A histidine set between a threonine and a proline stood out on the surface of GrdX, a protein from Falseniella ignava, of which the sequence here may be a single domain. The histidine's loop belonged to a broad, largely helical site that mixed charged and hydrophobic side chains, and the binder set against it was a 92-residue minibinder. Every structure and binding outcome here was a prediction, with no measured affinity behind it.

The target sequence: MKERQVAIISNNRLIQDRFENVISIDGDFRDVLLKVRDYIHLNYRPVTHPLPSSSRMFLSPIRTIILTKGMLSDSIEVIESSIQKYDTTLGERQPDWAHREDYELIDAELFQSSLAEIGYLFS

The starting binder: MSEEEKEIEEEIKESEENAKEMKRLIEEIREYKRKHGIKSSKIEILLEEGEGQPGISSEEIREAPSNYLKKVLLLSQLAVYNVVKKLWKELQ

Co-folded model of the target and the binder:
Amino acid sequence: MKERQVAIISNNRLIQDRFENVISIDGDFRDVLLKVRDYIHLNYRPVTHPLPSSSRMFLSPIRTIILTKGMLSDSIEVIESSIQKYDTTLGERQPDWAHREDYELIDAELFQSSLAEIGYLFS
Amino acid sequence: MSEEEKEIEEEIKESEENAKEMKRLIEEIREYKRKHGIKSSKIEILLEEGEGQPGISSEEIREAPSNYLKKVLLLSQLAVYNVVKKLWKELQ
């Protein structure tokens, strides 16, 4: 098993196609969150928040999360509360797959911006 | 207060100022598109409306229980702000 210092978990085809060693998810936003939880238990922690800052972006089926090696107890609470908040916020609605390509573009922009700032904030 | 805590507080204050500027930029983007007949995609409208609304306030960041979580929240806010700035620049 290969030890990674940085893990990128994504169901975004734009990210999967451009970056090597992306942990590719075949599924929706919730499937990404479940894999993030798995990686937290493998001694990682998220550096991008599992949930978007806007409740309207909860309809997006697309998510990319960046993690680094080194689990913190806060990470477990954050991911479990994030899954619960995702479920309650989305409720009975279905992810908005009809606009998948637009969500992939916005997610890729947010991912690139996050990468640019990680060294500054997490150094 | 530790040096890390001082740096985080400076970042929180900067994030607060960025949020104010982001609200102005979102209104300018909307006005520019309206004036020039430029139609936003559905996702651009959702980003403009959602991310310019009250999201994670500076007070919510200060109340986060650890420096780690404050940094995660700060990264999220900075990432959105930079995307909004990019959208404005692309309209020019």

At the start, the binder's fourth helix supplied most of the interface, running from Y68, against the target's R45 and P46, to K86, in a salt bridge with the target's E109. E11, on the binder's first helix, hydrogen-bonded to the target's Y120. Each variant was made from and compared with the baseline, meaning the best design up to that point, and all swaps were in the binder.

The predicted verdict on V80T was much worse binding. V80, on the fourth helix, had only grazed the target's S53 and L110, and the variant had no reliable pose. Threonine has nearly the shape of valine, with a hydroxyl replacing a methyl, and such faint contacts did not explain so large a drop.

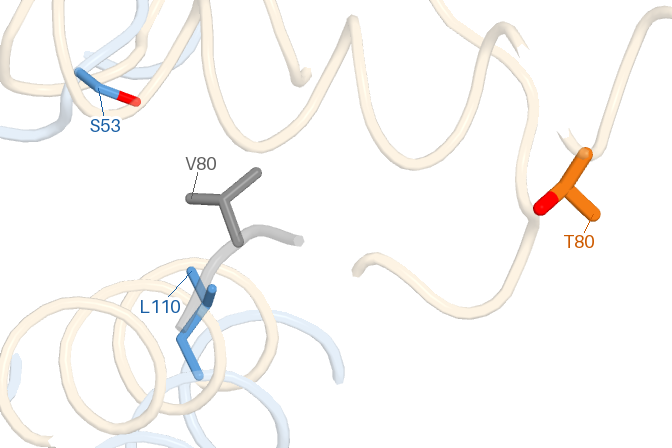
V80T near the target's S53 and L110, overlaid on the baseline pose, with the old side chain gray, the new one orange and target residues blue. Each close-up shows one of several predicted models, with close polar atoms joined by dashes; a bond that most other predictions lack is treated as absent in the text.

For K42G/E51D/Y68F/L75Y, the predicted call was sharply reduced binding. K42 and E51, on the second helix, had made no steady contact. Y68 had hydrogen-bonded to the backbone of the target's P46, and L75 had nestled against the target's S114, E117, I118, L121 and F122. The variant could not be placed with confidence. A missing hydroxyl at 68, crowding at 75 or a helix loosened by glycine could each have contributed.

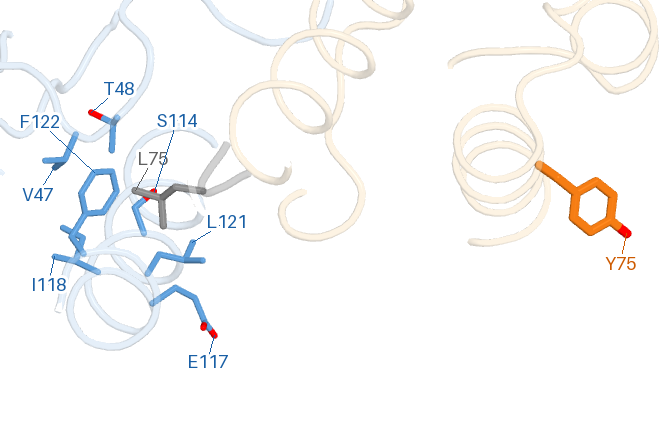
L75Y overlaid on the baseline pose among the target's V47, T48, S114, E117, I118, L121 and F122.

E49K greatly weakened predicted binding. The binder's E49, on the second helix, had lain at the edge of contact with the target's R56. Lysine pressed against that arginine, bringing two positive charges together, and the binder's L75 lost touch with the target's S114. Repulsion was the likely cause.

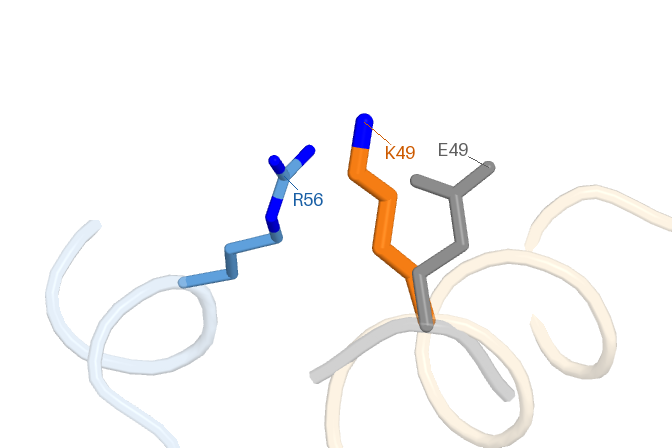
E49K beside the target's R56.

With L69M/S76L/Q77L/L78Y, the computed verdict was far poorer binding. On the fourth helix, L69 had rested on the target's V78 and L78 on the target's E117, while S76 had brushed the target's H49 and Q77 had no lasting partner. No trustworthy pose emerged. The added bulk may have kept the helix from seating, but no single swap could be blamed.

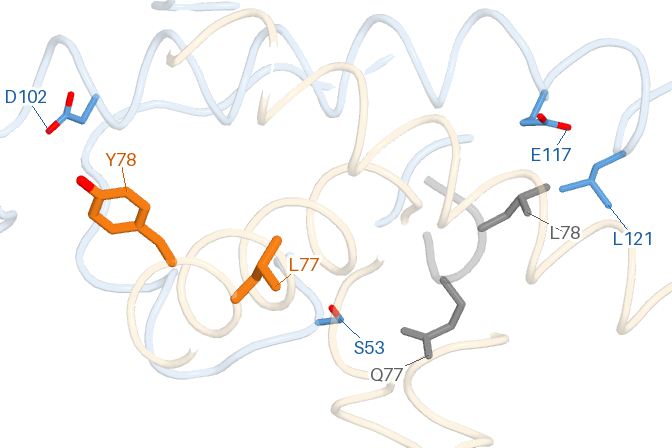
L78Y and Q77L overlaid on the baseline pose, with the target's S53, D102, E117 and L121.

The call on K42S/Q77A/V83W/K86Y was a steep fall in predicted binding. K42 and Q77 had no steady partners, but V83 had fitted against the target's E109 and L110, and K86 had paired with that glutamate. Tyrosine could not keep the salt bridge, and tryptophan needed much more room than valine. Either might explain why the variant found no convincing pose, though neither was tested alone.

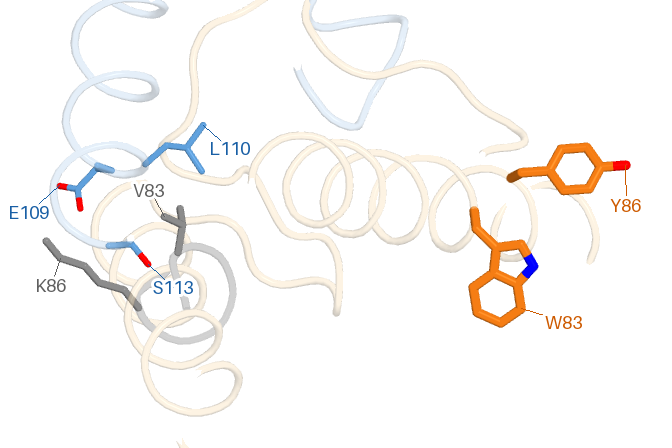
V83W and K86Y overlaid on the baseline pose, facing the target's E109, L110 and S113.

K33M strengthened predicted binding and became the baseline. Neither lysine nor methionine at this first-helix position made steady contact with the target. The gains appeared on the second helix, where the binder's K42 now lay against the target's D102 and I106, and the binder's I45 also reached I106. Methionine may have helped that helix settle into place, an indirect effect that the contacts could only suggest.

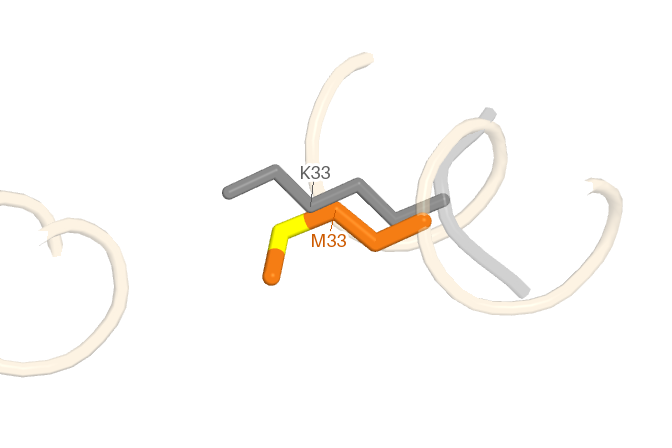
K33M, with no target residue near enough to be drawn.

The verdict on L73Y was that predicted binding held steady. In the new baseline, this fourth-helix leucine only skimmed the target's H49, whereas tyrosine packed against it. Aromatic rings often sit well beside histidine, but the closer contact brought no clear benefit and the swap was not kept.

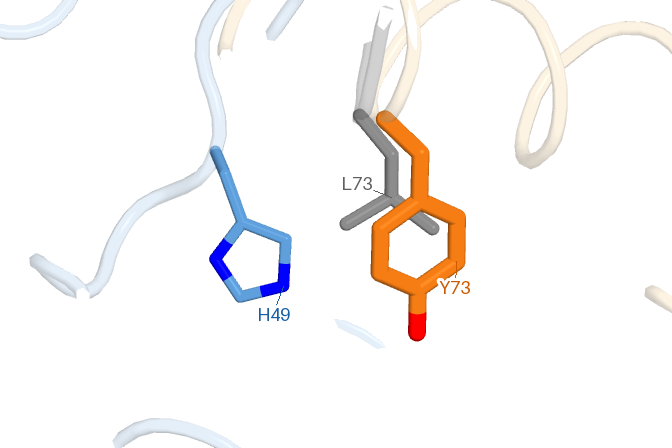
L73Y next to the target's H49.

For S41A, the predicted call was heavily reduced binding. In the baseline, S41 on the second helix hydrogen-bonded to the target's D102, and with alanine no dependable pose remained. Because the swap removed only a hydroxyl, it suggested that this bond to the carboxylate helped anchor the helix.

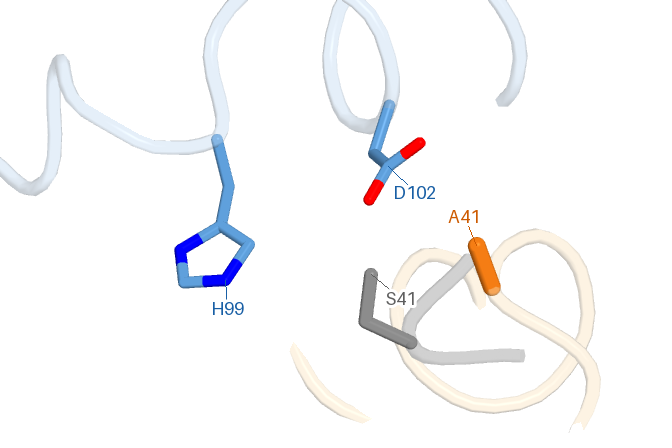
S41A overlaid on the baseline pose near the target's H99 and D102.

V72S left predicted binding about the same and was set aside. V72, on the fourth helix, had packed against the target's V47, T48 and H49, while serine hydrogen-bonded to the backbone of V47 instead. The binder's Y68 gained hydrogen bonds to the target's R45 backbone and T68, and the binder's P65 met the target's D74, although the binder's L75 left the target's T48. New polar contacts apparently offset the lost packing.

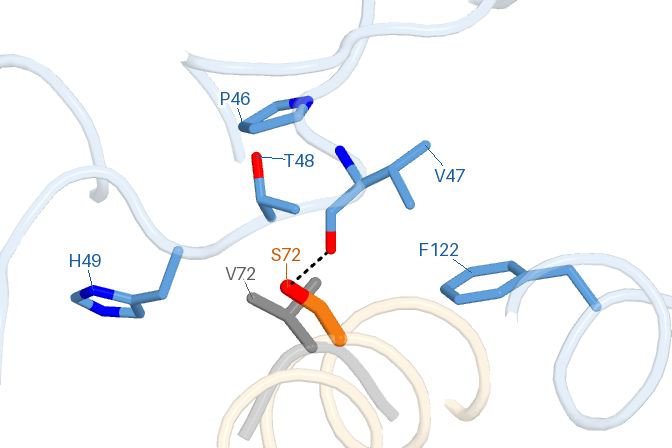
V72S with the target's P46, V47, T48, H49 and F122.

On L46G/E49Q/Q53L/Y68V, the modelled verdict was much worse binding. The binder's L46 had leaned on the target's I106, and its Q53 had just reached the target's S53. The binder's E49 had by now settled against the target's P52 and M57, hydrogen-bonding to the backbone of the target's S53 and S54 and to the S54 side chain. The swaps removed a hydrophobic side chain, that well-connected charge and the group with which the binder's Y68 bonded to the target's P46. The pose became uncertain, and these losses could not be weighed separately.

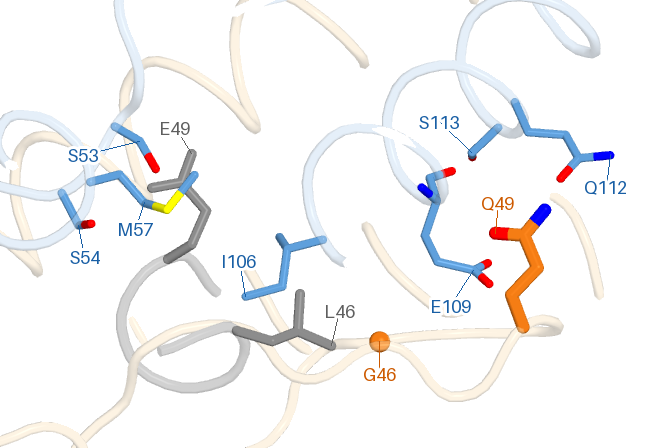
E49Q and L46G overlaid on the baseline pose, with target residues including S53, S54, M57 and I106.

The predicted call for A79L was no real change in binding, so alanine stayed. A79, on the fourth helix, had used its backbone to hydrogen-bond to the target's S113. Leucine packed against the target's S113 and S114, but that bond was no longer seen, and the binder's V80 came away from the target's L110. There seemed to be room for a larger side chain, with gains and losses roughly cancelling.

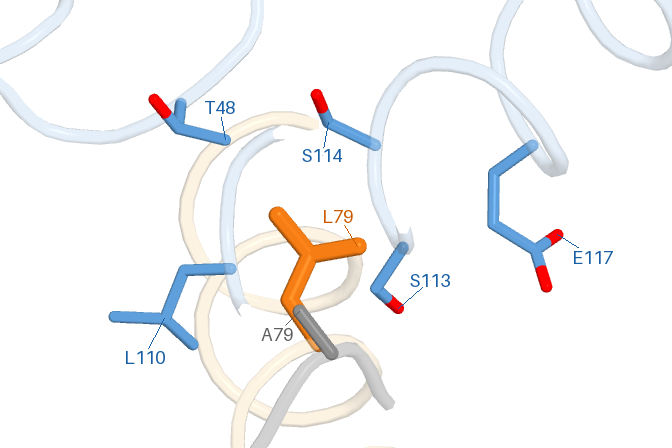
A79L among the target's T48, L110, S113, S114 and E117.

K42E severely weakened predicted binding. The binder's K42 had stretched across the target's D102, L105 and I106, where its hydrocarbon stem suited the hydrophobic residues and its charge suited the acidic surroundings. The glutamate variant gave no credible pose, probably because it brought a negative charge up to D102.

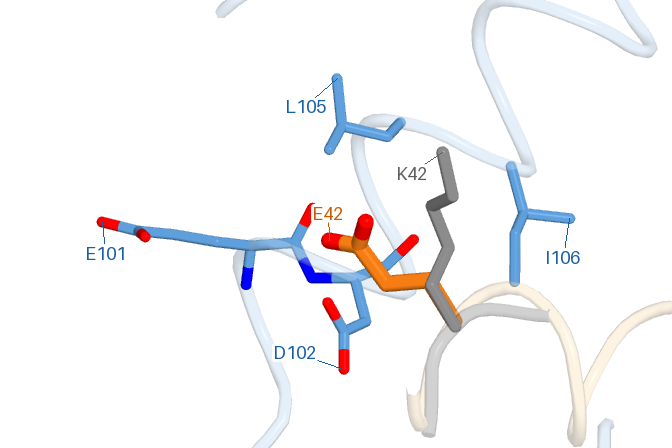
K42E overlaid on the baseline pose near the target's E101, D102, L105 and I106.

For E11A/Y68D/V72M/A79Q, the verdict was roughly level predicted binding, and the baseline stood. Alanine at 11 lost the hold on the target's Y120 and L121. Aspartate at 68 gave up the bond to the target's P46 but formed a salt bridge with the target's R45. Methionine at 72 exchanged the target's V47 for P46, and glutamine at 79 added packing and a hydrogen bond to the backbone of the target's L110. The changes may have compensated for one another, and tyrosine at 68 was not indispensable in this company.

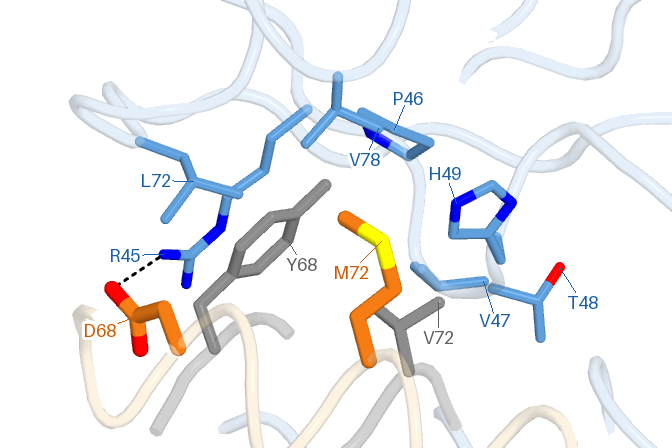
V72M and Y68D with the target's R45, P46, V47, T48, H49, L72 and V78.

The call on E10K/H36K/P54Y/V80T was enhanced predicted binding, and all four swaps entered the baseline. Positions 10 and 36, on the first helix, had no steady target contact before or after. Tyrosine at 54, on the second helix, lost proline's slight touch on the target's S53, and T80 rested on the target's L110 as valine had. These contacts did not explain the gain, though removing a helix-breaking proline might have steadied the binder. V80T had fared very badly alone in the starting design, so its effect evidently depended on the surrounding sequence.

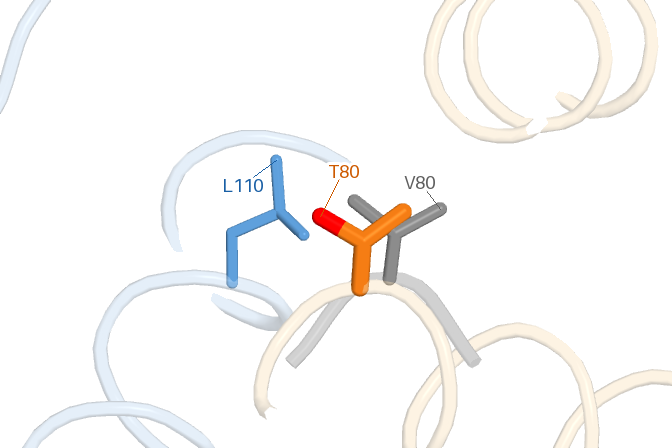
V80T against the target's L110.

E11A/K42Y/A79Q/T80V left predicted binding essentially unchanged and was not adopted. Alanine at 11 still touched the target's Y120 but lost the hydrogen bond. Tyrosine at 42 covered the target's D102, L105 and I106 as lysine had, suggesting that a positive charge was not essential there. Glutamine at 79 added hydrogen bonds to the target's S114 and L110 backbone, and valine at 80 kept the contact with L110. Elsewhere, the binder's N82 gained a bond to the target's S113, while its E48 and V72 lost packing on the target's R56 and V47, respectively.

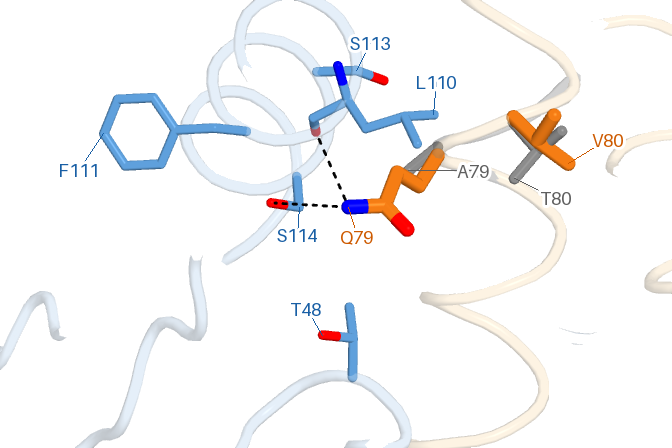
A79Q and T80V with the target's T48, L110, F111, S113 and S114.

The computed verdict on E14T/K42R/L69R/K71W was far worse binding. The pose shifted, and the binder's first helix lost its hold on the target's Y120, both through the swap at E14 and through the unchanged E11. Arginine at 42 retained only the target's I106. On the fourth helix, arginine at 69 lost leucine's light contacts with the target's H49 and V78, and tryptophan at 71 kept the target's L121 but not F122. A shorter side chain at 14 or a bulkier one at 71 might have unseated this end of the interface, but no swap was isolated.

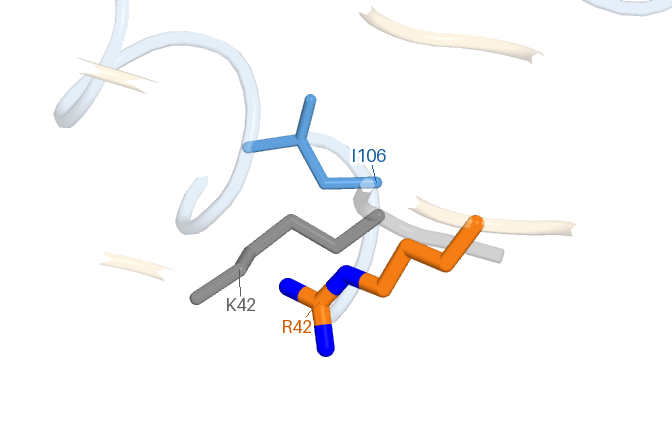
K42R near the target's I106, with the baseline binder overlaid on the variant's pose.

The best design overall carried E10K/K33M/H36K/P54Y/V80T. It was predicted to bind far better than the start, with a confidently modelled interface, even though only T80 among its new residues steadily touched the target.

Its sequence: MSEEEKEIEKEIKESEENAKEMKRLIEEIREYMRKKGIKSSKIEILLEEGEGQYGISSEEIREAPSNYLKKVLLLSQLATYNVVKKLWKELQ

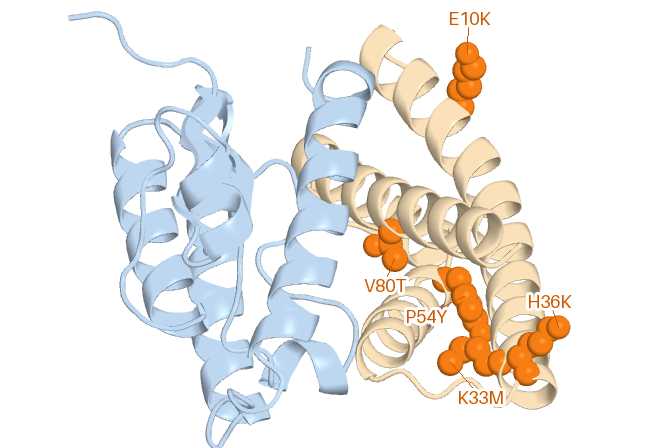
The final complex, with the target pale blue, the binder pale orange and side chains that differ from the start as orange spheres.

The predictions favored a binder that gripped the target with both its second and fourth helices. On the second, the clearest preferences were a hydroxyl at 41 for the target's D102, a long, non-acidic side chain at 42 (lysine, with tyrosine tolerated in one combination), and glutamate at 49 for the target's S53 and S54 loop. The binder's hydrophobic I45 and L46 covered the target's I106, and its E48 paired with the target's R56.

On the fourth helix, the favored design kept Y68 against the target's R45 and P46, L75 against the target's L121 and F122, and compact residues at 80 and 83 on the target's L110. The binder's N82 and K86 supplied polar partners for the target's E117 and E109, while E11 and E14 on its first helix held the target's Y120. Most of these were never swapped alone, so their individual weight remained uncertain. Positions 72, 73 and 79 accepted other side chains without clear gain. The predictions argued against putting like charges beside the target's R56 or D102, removing the hydroxyl at 41 and, more tentatively, adding bulk at 71, 75, 78 or 83.